# Fitting an antibody to the strands of a FeoA-like domain

The binder covers a face of the target built mostly from β-strands and a short loop, where acidic side chains and lysines lie among tyrosines and a histidine. The target is a ferrous iron transporter FeoA-like domain-containing protein, and the binder is an antibody Fv.

Target sequence: MEQSILSELAVKGDCKVLKIAGDRAIKKRLLEMGFVKGTEIYVEKVAPLGDPMELVLKGYHLSLRRDEAKHVFIEKL

Starting design: VH: QVQLVESGPGRVKPSQTLSLTCTVSGDSISKPLVDWNWIRQPAGKELEWIGRIFSDGSTNYNPSLKSRVTISVDRSKNEFSLTLNSVTAADTAVYFCGRYTPRRLLEYWGQGTLVTVSS VL: AIQMTQSPSTLSASVGDRVTITCRASQDIDNYLAWYQQKPGKAPKLLIYDASTLQSGVPTRFSGSGSGTEFTLTISSLQPDDFASYYCQQYYGLLTFGRGTKVEIK

Co-folded model of the target and the binder:
Amino acid sequence: MEQSILSELAVKGDCKVLKIAGDRAIKKRLLEMGFVKGTEIYVEKVAPLGDPMELVLKGYHLSLRRDEAKHVFIEKL
Amino acid sequence: QVQLVESGPGRVKPSQTLSLTCTVSGDSISKPLVDWNWIRQPAGKELEWIGRIFSDGSTNYNPSLKSRVTISVDRSKNEFSLTLNSVTAADTAVYFCGRYTPRRLLEYWGQGTLVTVSS
Amino acid sequence: AIQMTQSPSTLSASVGDRVTITCRASQDIDNYLAWYQQKPGKAPKLLIYDASTLQSGVPTRFSGSGSGTEFTLTISSLQPDDFASYYCQQYYGLLTFGRGTKVEIK
């Protein structure tokens, strides 16, 4: 099992969520966006300046800034 | 190689339930970041996406069909299925199953199976 | 749902012609647009994804362009094998297809 954080995953990378860190507000927001243990994520692209990240989870596209994504611990697939 | 094969009855009577199965070989139905799709095409007409099932069993359905559609998976047989209730002649079409990934989209399709809705 | 308006519905052309097919999305879909080719009795075949990226094994005479709401598929010099129907498909949201363009021999 390789453990890393979502903000560091390369474009075109695949992962599965292990856990969410951070304060209560960040955790609640990320959970509501669908970042729960077992969620599968594909990194579609990043904006020209390297932020935000464009992700795919369960068929929808989501922009997430790296300072939010650093709270998402992942297993690379 | 990944192969998808549709199976089911070729004819269904109006008001009855259409049921189709897609048998998957060369890949696992449980593979992460893969979703399994049904698409249909009436003769000489447009492709219509029916819906999909994700690796965790959750589904998305075309809103125009949602009230009549169920897609399910049988992991032990490496298959996924379509159920369409209360069919009419408008449901006559070739039905395709398809494998979707974010990277490759609908790269793999079955050959299609014609389902005719008639008395 | 995201509606795809594809034009023309039918196009008559000769071998060697430059063919252009257009798709318009009802909302901004970034570059999440694919093009498929379908021959009678067969399943569609993916040609282009990400609006402009050629799928492996697809001849270079096929090209795609566009982003946002307007997209174009171009065949630079039509070949006999290219007489078929073509569909755009968005994957920004729930999958939807354009109505198709049938390319026929003139």

Nothing here is measured: every structure and every effect on binding comes from a computational prediction.

Binder residues are labelled heavy or light, and numbering runs sequentially along each chain, not by an antibody scheme. In each round, a script mutates the parent, meaning the best design so far.

## CDR-H1, CDR-H2 and CDR-L3

Problem 1. What does heavy L33->G + light Y92->K do to binding?

Solution. It weakens predicted binding. Heavy L33 rests against target D14, E40 and I41; glycine keeps only the backbone hydrogen bond to target E40. Light K92 trades the tyrosine's packing on target H61 for backbone hydrogen bonding. Losing the leucine's bulk is a plausible cost, but the two mutations are not tested separately.

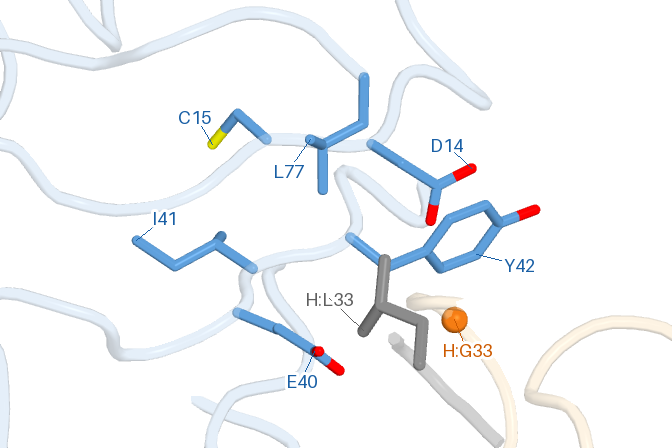
Heavy L33->G near target D14, E40 and I41, with the old side chain gray, the new one orange and target residues blue. Here and below, any dashes link polar atoms that lie close in one sampled model; the text follows the consensus of the predictions, so the two can differ.

Problem 2. Compared with the parent, does heavy L33->P + heavy F54->L improve binding?

Solution. No, predicted binding declines sharply. In the parent, heavy L33 lies along target D14, E40 and I41, and heavy F54 covers target K58 and G59. The mutant cannot be placed reliably on the target, so there are no new contacts to read. Proline restricts the backbone and leucine removes an aromatic face; either could matter.

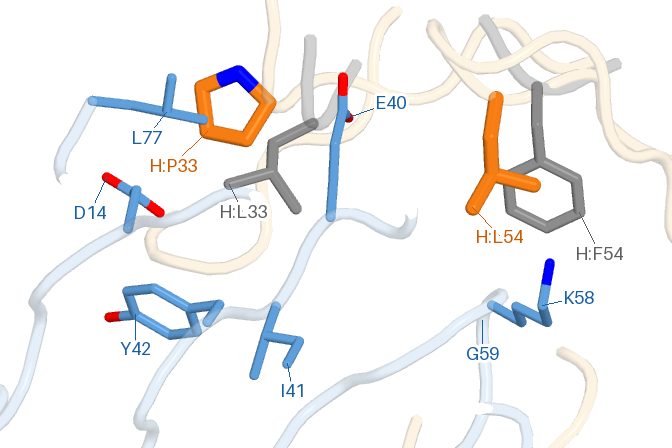
Heavy L33->P + heavy F54->L with target D14, E40, I41, K58 and G59.

Problem 3. Does light Y91->R favour binding or disfavour it?

Solution. The prediction favours it, and light R91 joins the parent. The tyrosine's backbone hydrogen bond to target H61 gives way to a salt bridge from arginine to target E44. Light Y32 also gains packing and a hydrogen bond with target E54, and light L94 meets target Y60, while light N31 loses its bond to target K45. A positive charge here probably complements the acidic patch.

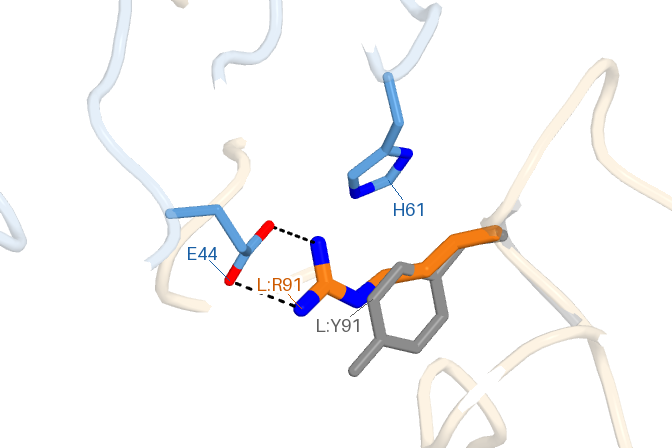
Light Y91->R beside target E44 and H61.

## CDR-L1 and the heavy-chain loops

Problem 4. Does heavy S58->E + light Y32->H help or hurt?

Solution. It hurts, by the prediction. Heavy E58 forms a salt bridge with target K58, which the serine only grazes. Light H32 hydrogen-bonds to target E44, E54 and H61, but lacks the tyrosine's packing against the two glutamates. Light Y92 and L94 also lose contacts. The smaller ring may be the cost, though this round alone cannot show that.

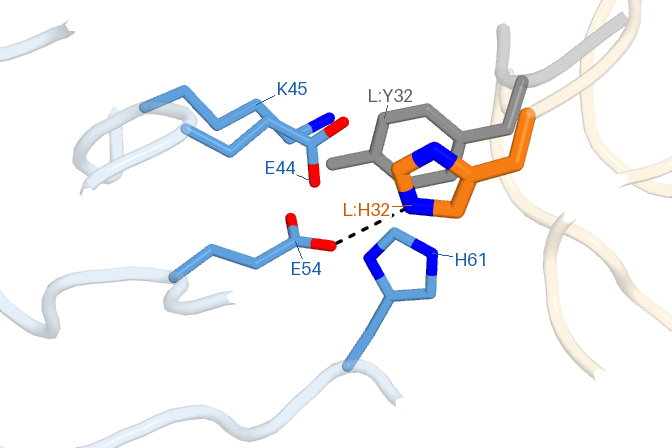
Light Y32->H among target E44, K45, E54 and H61.

Problem 5. Before heavy S58->Y goes on the order sheet, does it hurt binding?

Solution. No, it is predicted to be essentially neutral, and the parent stands. Tyrosine lies against target K58, where serine makes only a glancing contact. That lysine already has a salt bridge from heavy D56, so further cover may add little.

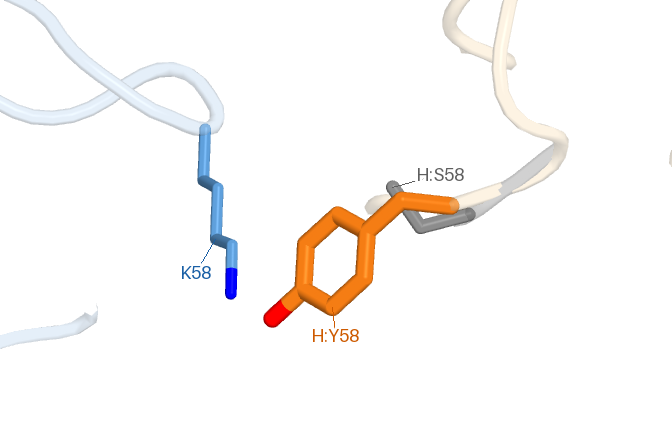
Heavy S58->Y next to target K58.

Problem 6. What does light Y32->R do to binding?

Solution. It weakens modelled binding. Arginine forms a salt bridge with target E44 and both touches and hydrogen-bonds to target H61. However, the ring's packing against target E44 and E54 goes, as does its hydrogen bond to the latter, and light Y92 and L94 lose packing too. With light R91 already paired to target E44, another cation seems poor compensation.

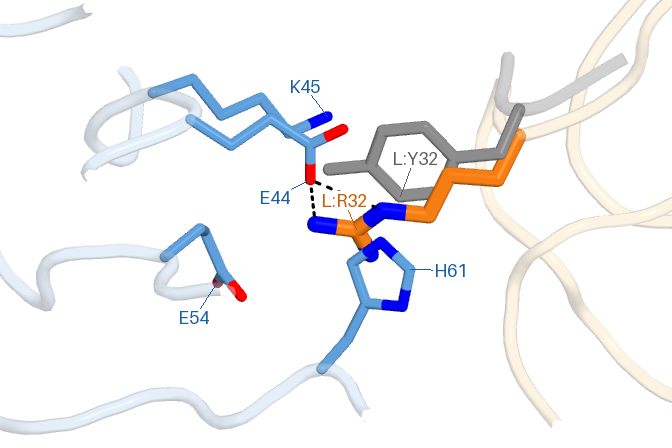
Light Y32->R with target E44, E54 and H61.

Problem 7. Set against the parent, does the heavy R103->N version bind better?

Solution. No, computed binding falls a long way. The arginine forms a salt bridge with target D14, hydrogen-bonds to the backbone of target K12 and leans on target Y42. Asparagine merely brushes that tyrosine, apparently lacking both the reach and the charge for this site.

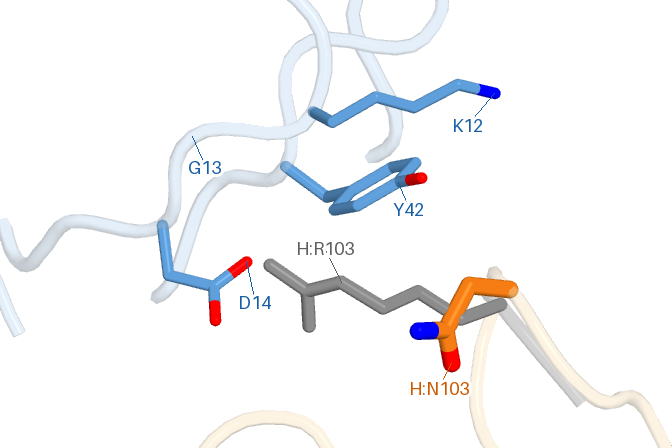
Heavy R103->N near target K12, D14 and Y42.

Problem 8. Does light Y32->T favour binding or disfavour it?

Solution. It strongly disfavours predicted binding. Tyrosine spans target E44, E54 and H61, whereas threonine scarcely reaches target E44 and H61 and loses target E54 altogether. Arginine, which keeps some packing, costs less, suggesting that the position needs bulk and is best served by the tyrosine ring.

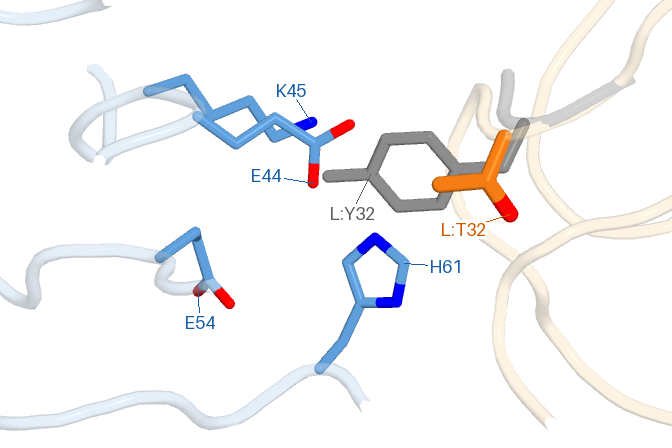
Light Y32->T facing target E44, E54 and H61.

Problem 9. Does heavy P102->I + heavy R103->K help or hurt?

Solution. It is expected to hurt. Isoleucine keeps the proline's contact with target Y42 and adds target V56. Lysine retains the salt bridge to target D14 and the packing against target Y42, but not the bond to the target K12 backbone. Heavy P32 and L33 also lose or shift contacts. Charge alone may not replace arginine's branched hydrogen-bonding tip, although the isoleucine could share the blame.

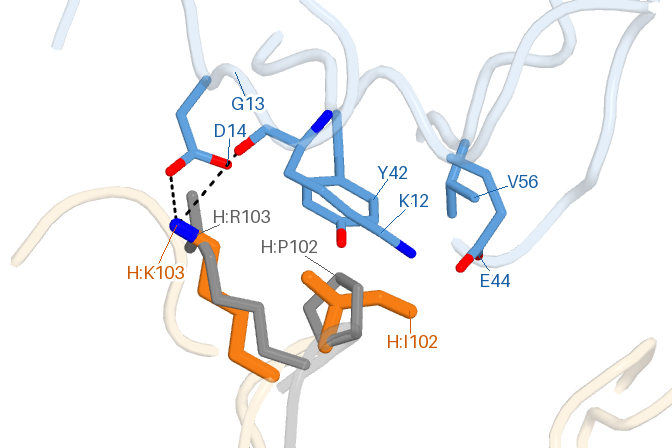
Heavy P102->I + heavy R103->K with target K12, D14, Y42 and V56.

## Around the target's K58 to H61 turn

Problem 10. Before heavy N60->Q + heavy T101->S is ordered, does it hurt binding?

Solution. No, it actually helps predicted binding, and both mutations are carried forward. Heavy N60 only skims target K58 and Y60, while glutamine, one carbon longer, hydrogen-bonds to the target K58 backbone. Heavy position 101 has no lasting target contact either way. Heavy P102 gains target V56 and heavy F54 loses target G59. The added reach is a tempting explanation, but the serine could contribute through loop shape.

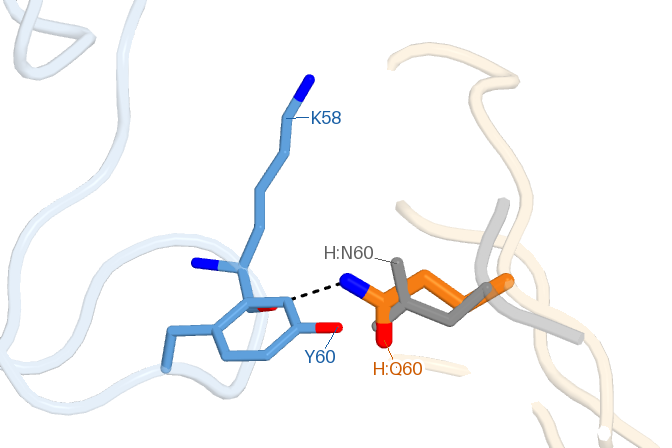
Heavy N60->Q beside target K58 and Y60.

Problem 11. What does heavy S58->Q + light N31->E do to binding?

Solution. Nothing notable; predicted binding holds steady, and neither mutation is kept. In the current parent, heavy S58 hydrogen-bonds to target K58, and glutamine gives this up. Light E31 turns a faint contact with target K45 into a salt bridge, while heavy P102 slips off target V56. Gains and losses may cancel, or each may be small.

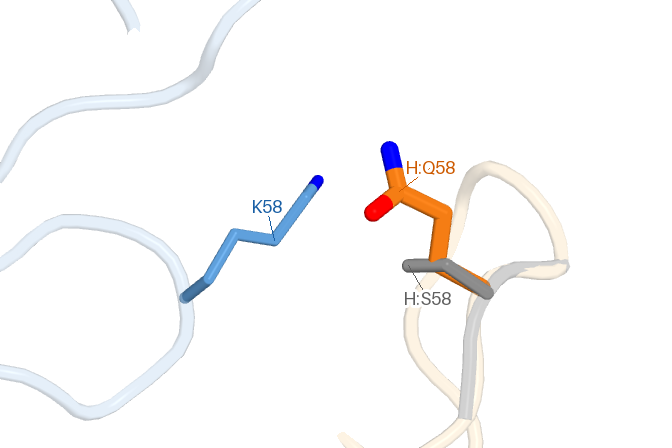
Heavy S58->Q near target K58.

Problem 12. Compared with the parent, does light Y92->N improve binding?

Solution. Yes, modelled binding improves, making this the new parent. By now the tyrosine has only marginal contact with target G59 and H61. Asparagine settles against target H61 and hydrogen-bonds to both its backbone and its side chain. Light G93 also gains a backbone-to-backbone bond with target G59. The compact amide probably lets the loop sit closer.

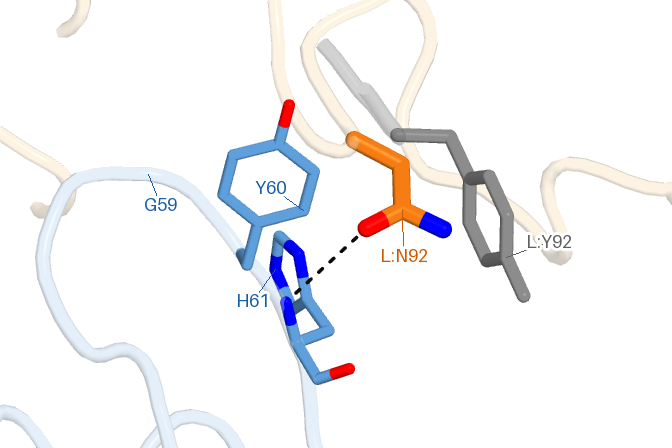
Light Y92->N alongside target G59, Y60 and H61.

Problem 13. Does light N92->E + light G93->S favour binding or disfavour it?

Solution. The prediction disfavours it. Glutamate still touches target H61 and bonds to it through the backbone, but brings a negative charge near target E54. Serine contacts target Y60 and loses the glycine's backbone bond to target G59. Repulsion and an altered backbone are both plausible causes.

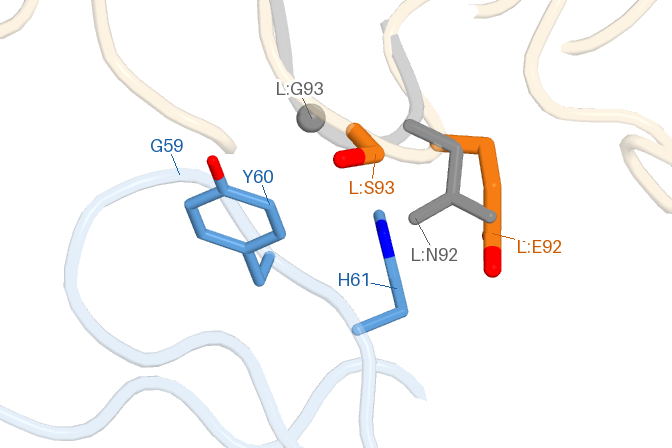
Light N92->E + light G93->S with target G59, Y60 and H61.

Problem 14. Does heavy S58->E alone help or hurt?

Solution. Neither, as computed, so serine stays. A salt bridge to target K58 replaces a hydrogen bond to the same residue, with no evident benefit. This points to light Y32->H as the likelier cause of the loss in round 4, although the parent has changed since then.

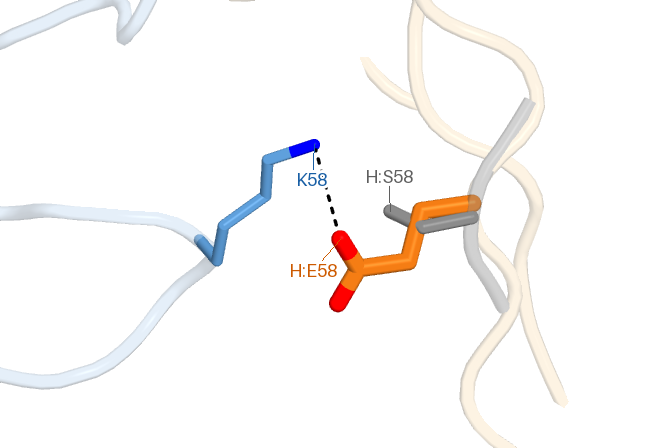
Heavy S58->E beside target K58.

## Charged residues along the strands

Problem 15. Before light D50->I goes on the order sheet, does it hurt binding?

Solution. Yes, predicted binding suffers. The aspartate sits near the like charge of target E44; isoleucine removes that pairing but hardly contacts the glutamate. Light N92 loses a hydrogen bond to target H61, while light R91 gains one through its backbone. These contacts do not clearly explain the loss.

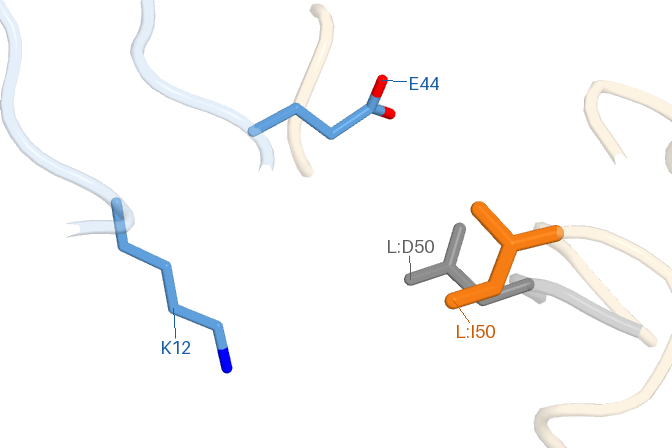
Light D50->I near target K12 and E44.

Problem 16. What does heavy P32->Y + heavy D56->K do to binding?

Solution. It weakens computed binding. Tyrosine covers target E40 and L77, as proline does. Lysine gives up the aspartate's salt bridge with target K58 and only grazes target G38 and E40, and heavy S58 loses its bond to target K58 too. The charge reversal is the likelier cause, though it is not tested alone.

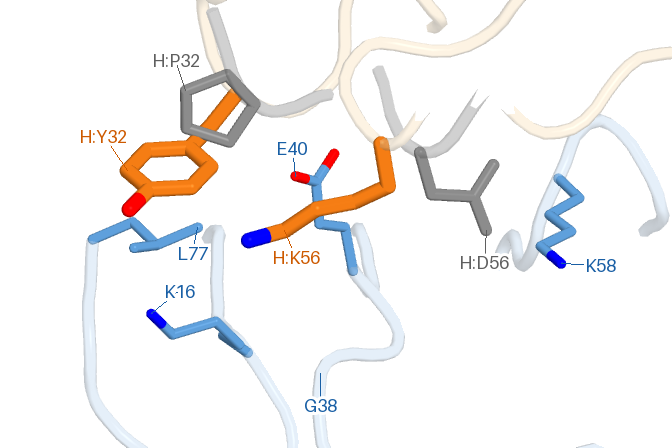
Heavy P32->Y + heavy D56->K with target G38, E40, K58 and L77.

Problem 17. Does the heavy L33->M version bind better than the parent?

Solution. No, predicted binding is on a par, and leucine stays. Methionine preserves the packing against target D14, E40 and I41 and the backbone bond to target E40, and extends to target Y42 and L77. Leucine seems to supply enough hydrophobic bulk already.

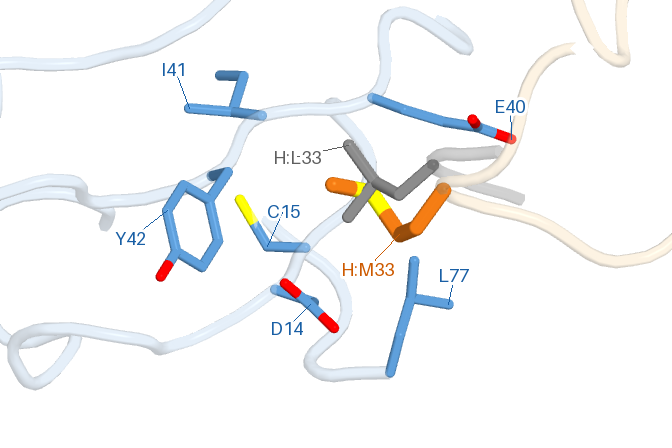
Heavy L33->M among target D14, E40, I41, Y42 and L77.

Problem 18. Does heavy R103->D favour binding or disfavour it?

Solution. It heavily disfavours modelled binding. Aspartate still touches target Y42 but loses the salt bridge to target D14 and the bond to the target K12 backbone. Neutral asparagine also fares far worse than arginine, so those losses may suffice without any repulsion from target D14.

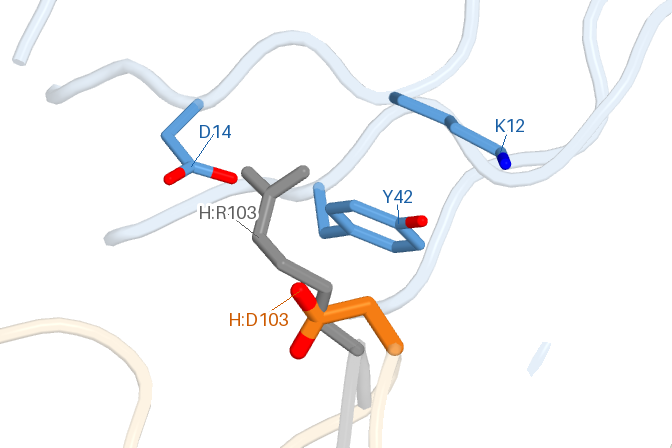
Heavy R103->D facing target K12, D14 and Y42.

## The whole interface

The best design carries heavy N60->Q + heavy T101->S + light Y91->R + light Y92->N. It is predicted to bind far better than the start, and its interface is modelled with confidence.

Final design: VH: QVQLVESGPGRVKPSQTLSLTCTVSGDSISKPLVDWNWIRQPAGKELEWIGRIFSDGSTQYNPSLKSRVTISVDRSKNEFSLTLNSVTAADTAVYFCGRYSPRRLLEYWGQGTLVTVSS VL: AIQMTQSPSTLSASVGDRVTITCRASQDIDNYLAWYQQKPGKAPKLLIYDASTLQSGVPTRFSGSGSGTEFTLTISSLQPDDFASYYCQQRNGLLTFGRGTKVEIK

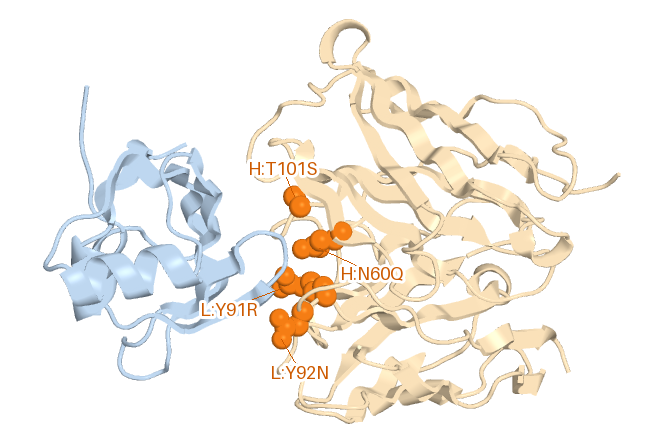
The final complex, with the target pale blue, the binder pale orange and side chains that differ from the start as orange spheres.

On the heavy chain, the predictions favour arginine at 103, reaching target K12, D14 and Y42, and a sizeable hydrophobic residue, leucine or methionine, at 33. Around target K58 they favour keeping heavy F54, D56 and Q60, though each is tested only in a pair, Q60 together with heavy S101. Heavy position 58 is tolerant, and extra contacts there bring no predicted gain.

On the light chain, they favour tyrosine at 32 across target E44, E54 and H61, arginine at 91 opposite target E44, and a small neutral amide at 92 against target H61, followed by glycine. Light D50 is preferred to isoleucine despite its acidic neighbour.

The predictions argue most clearly against short side chains at heavy 103 and light 32. On the evidence of paired mutations, they also discourage glycine or proline at heavy 33, a positive charge at heavy 56 and a negative charge at light 92.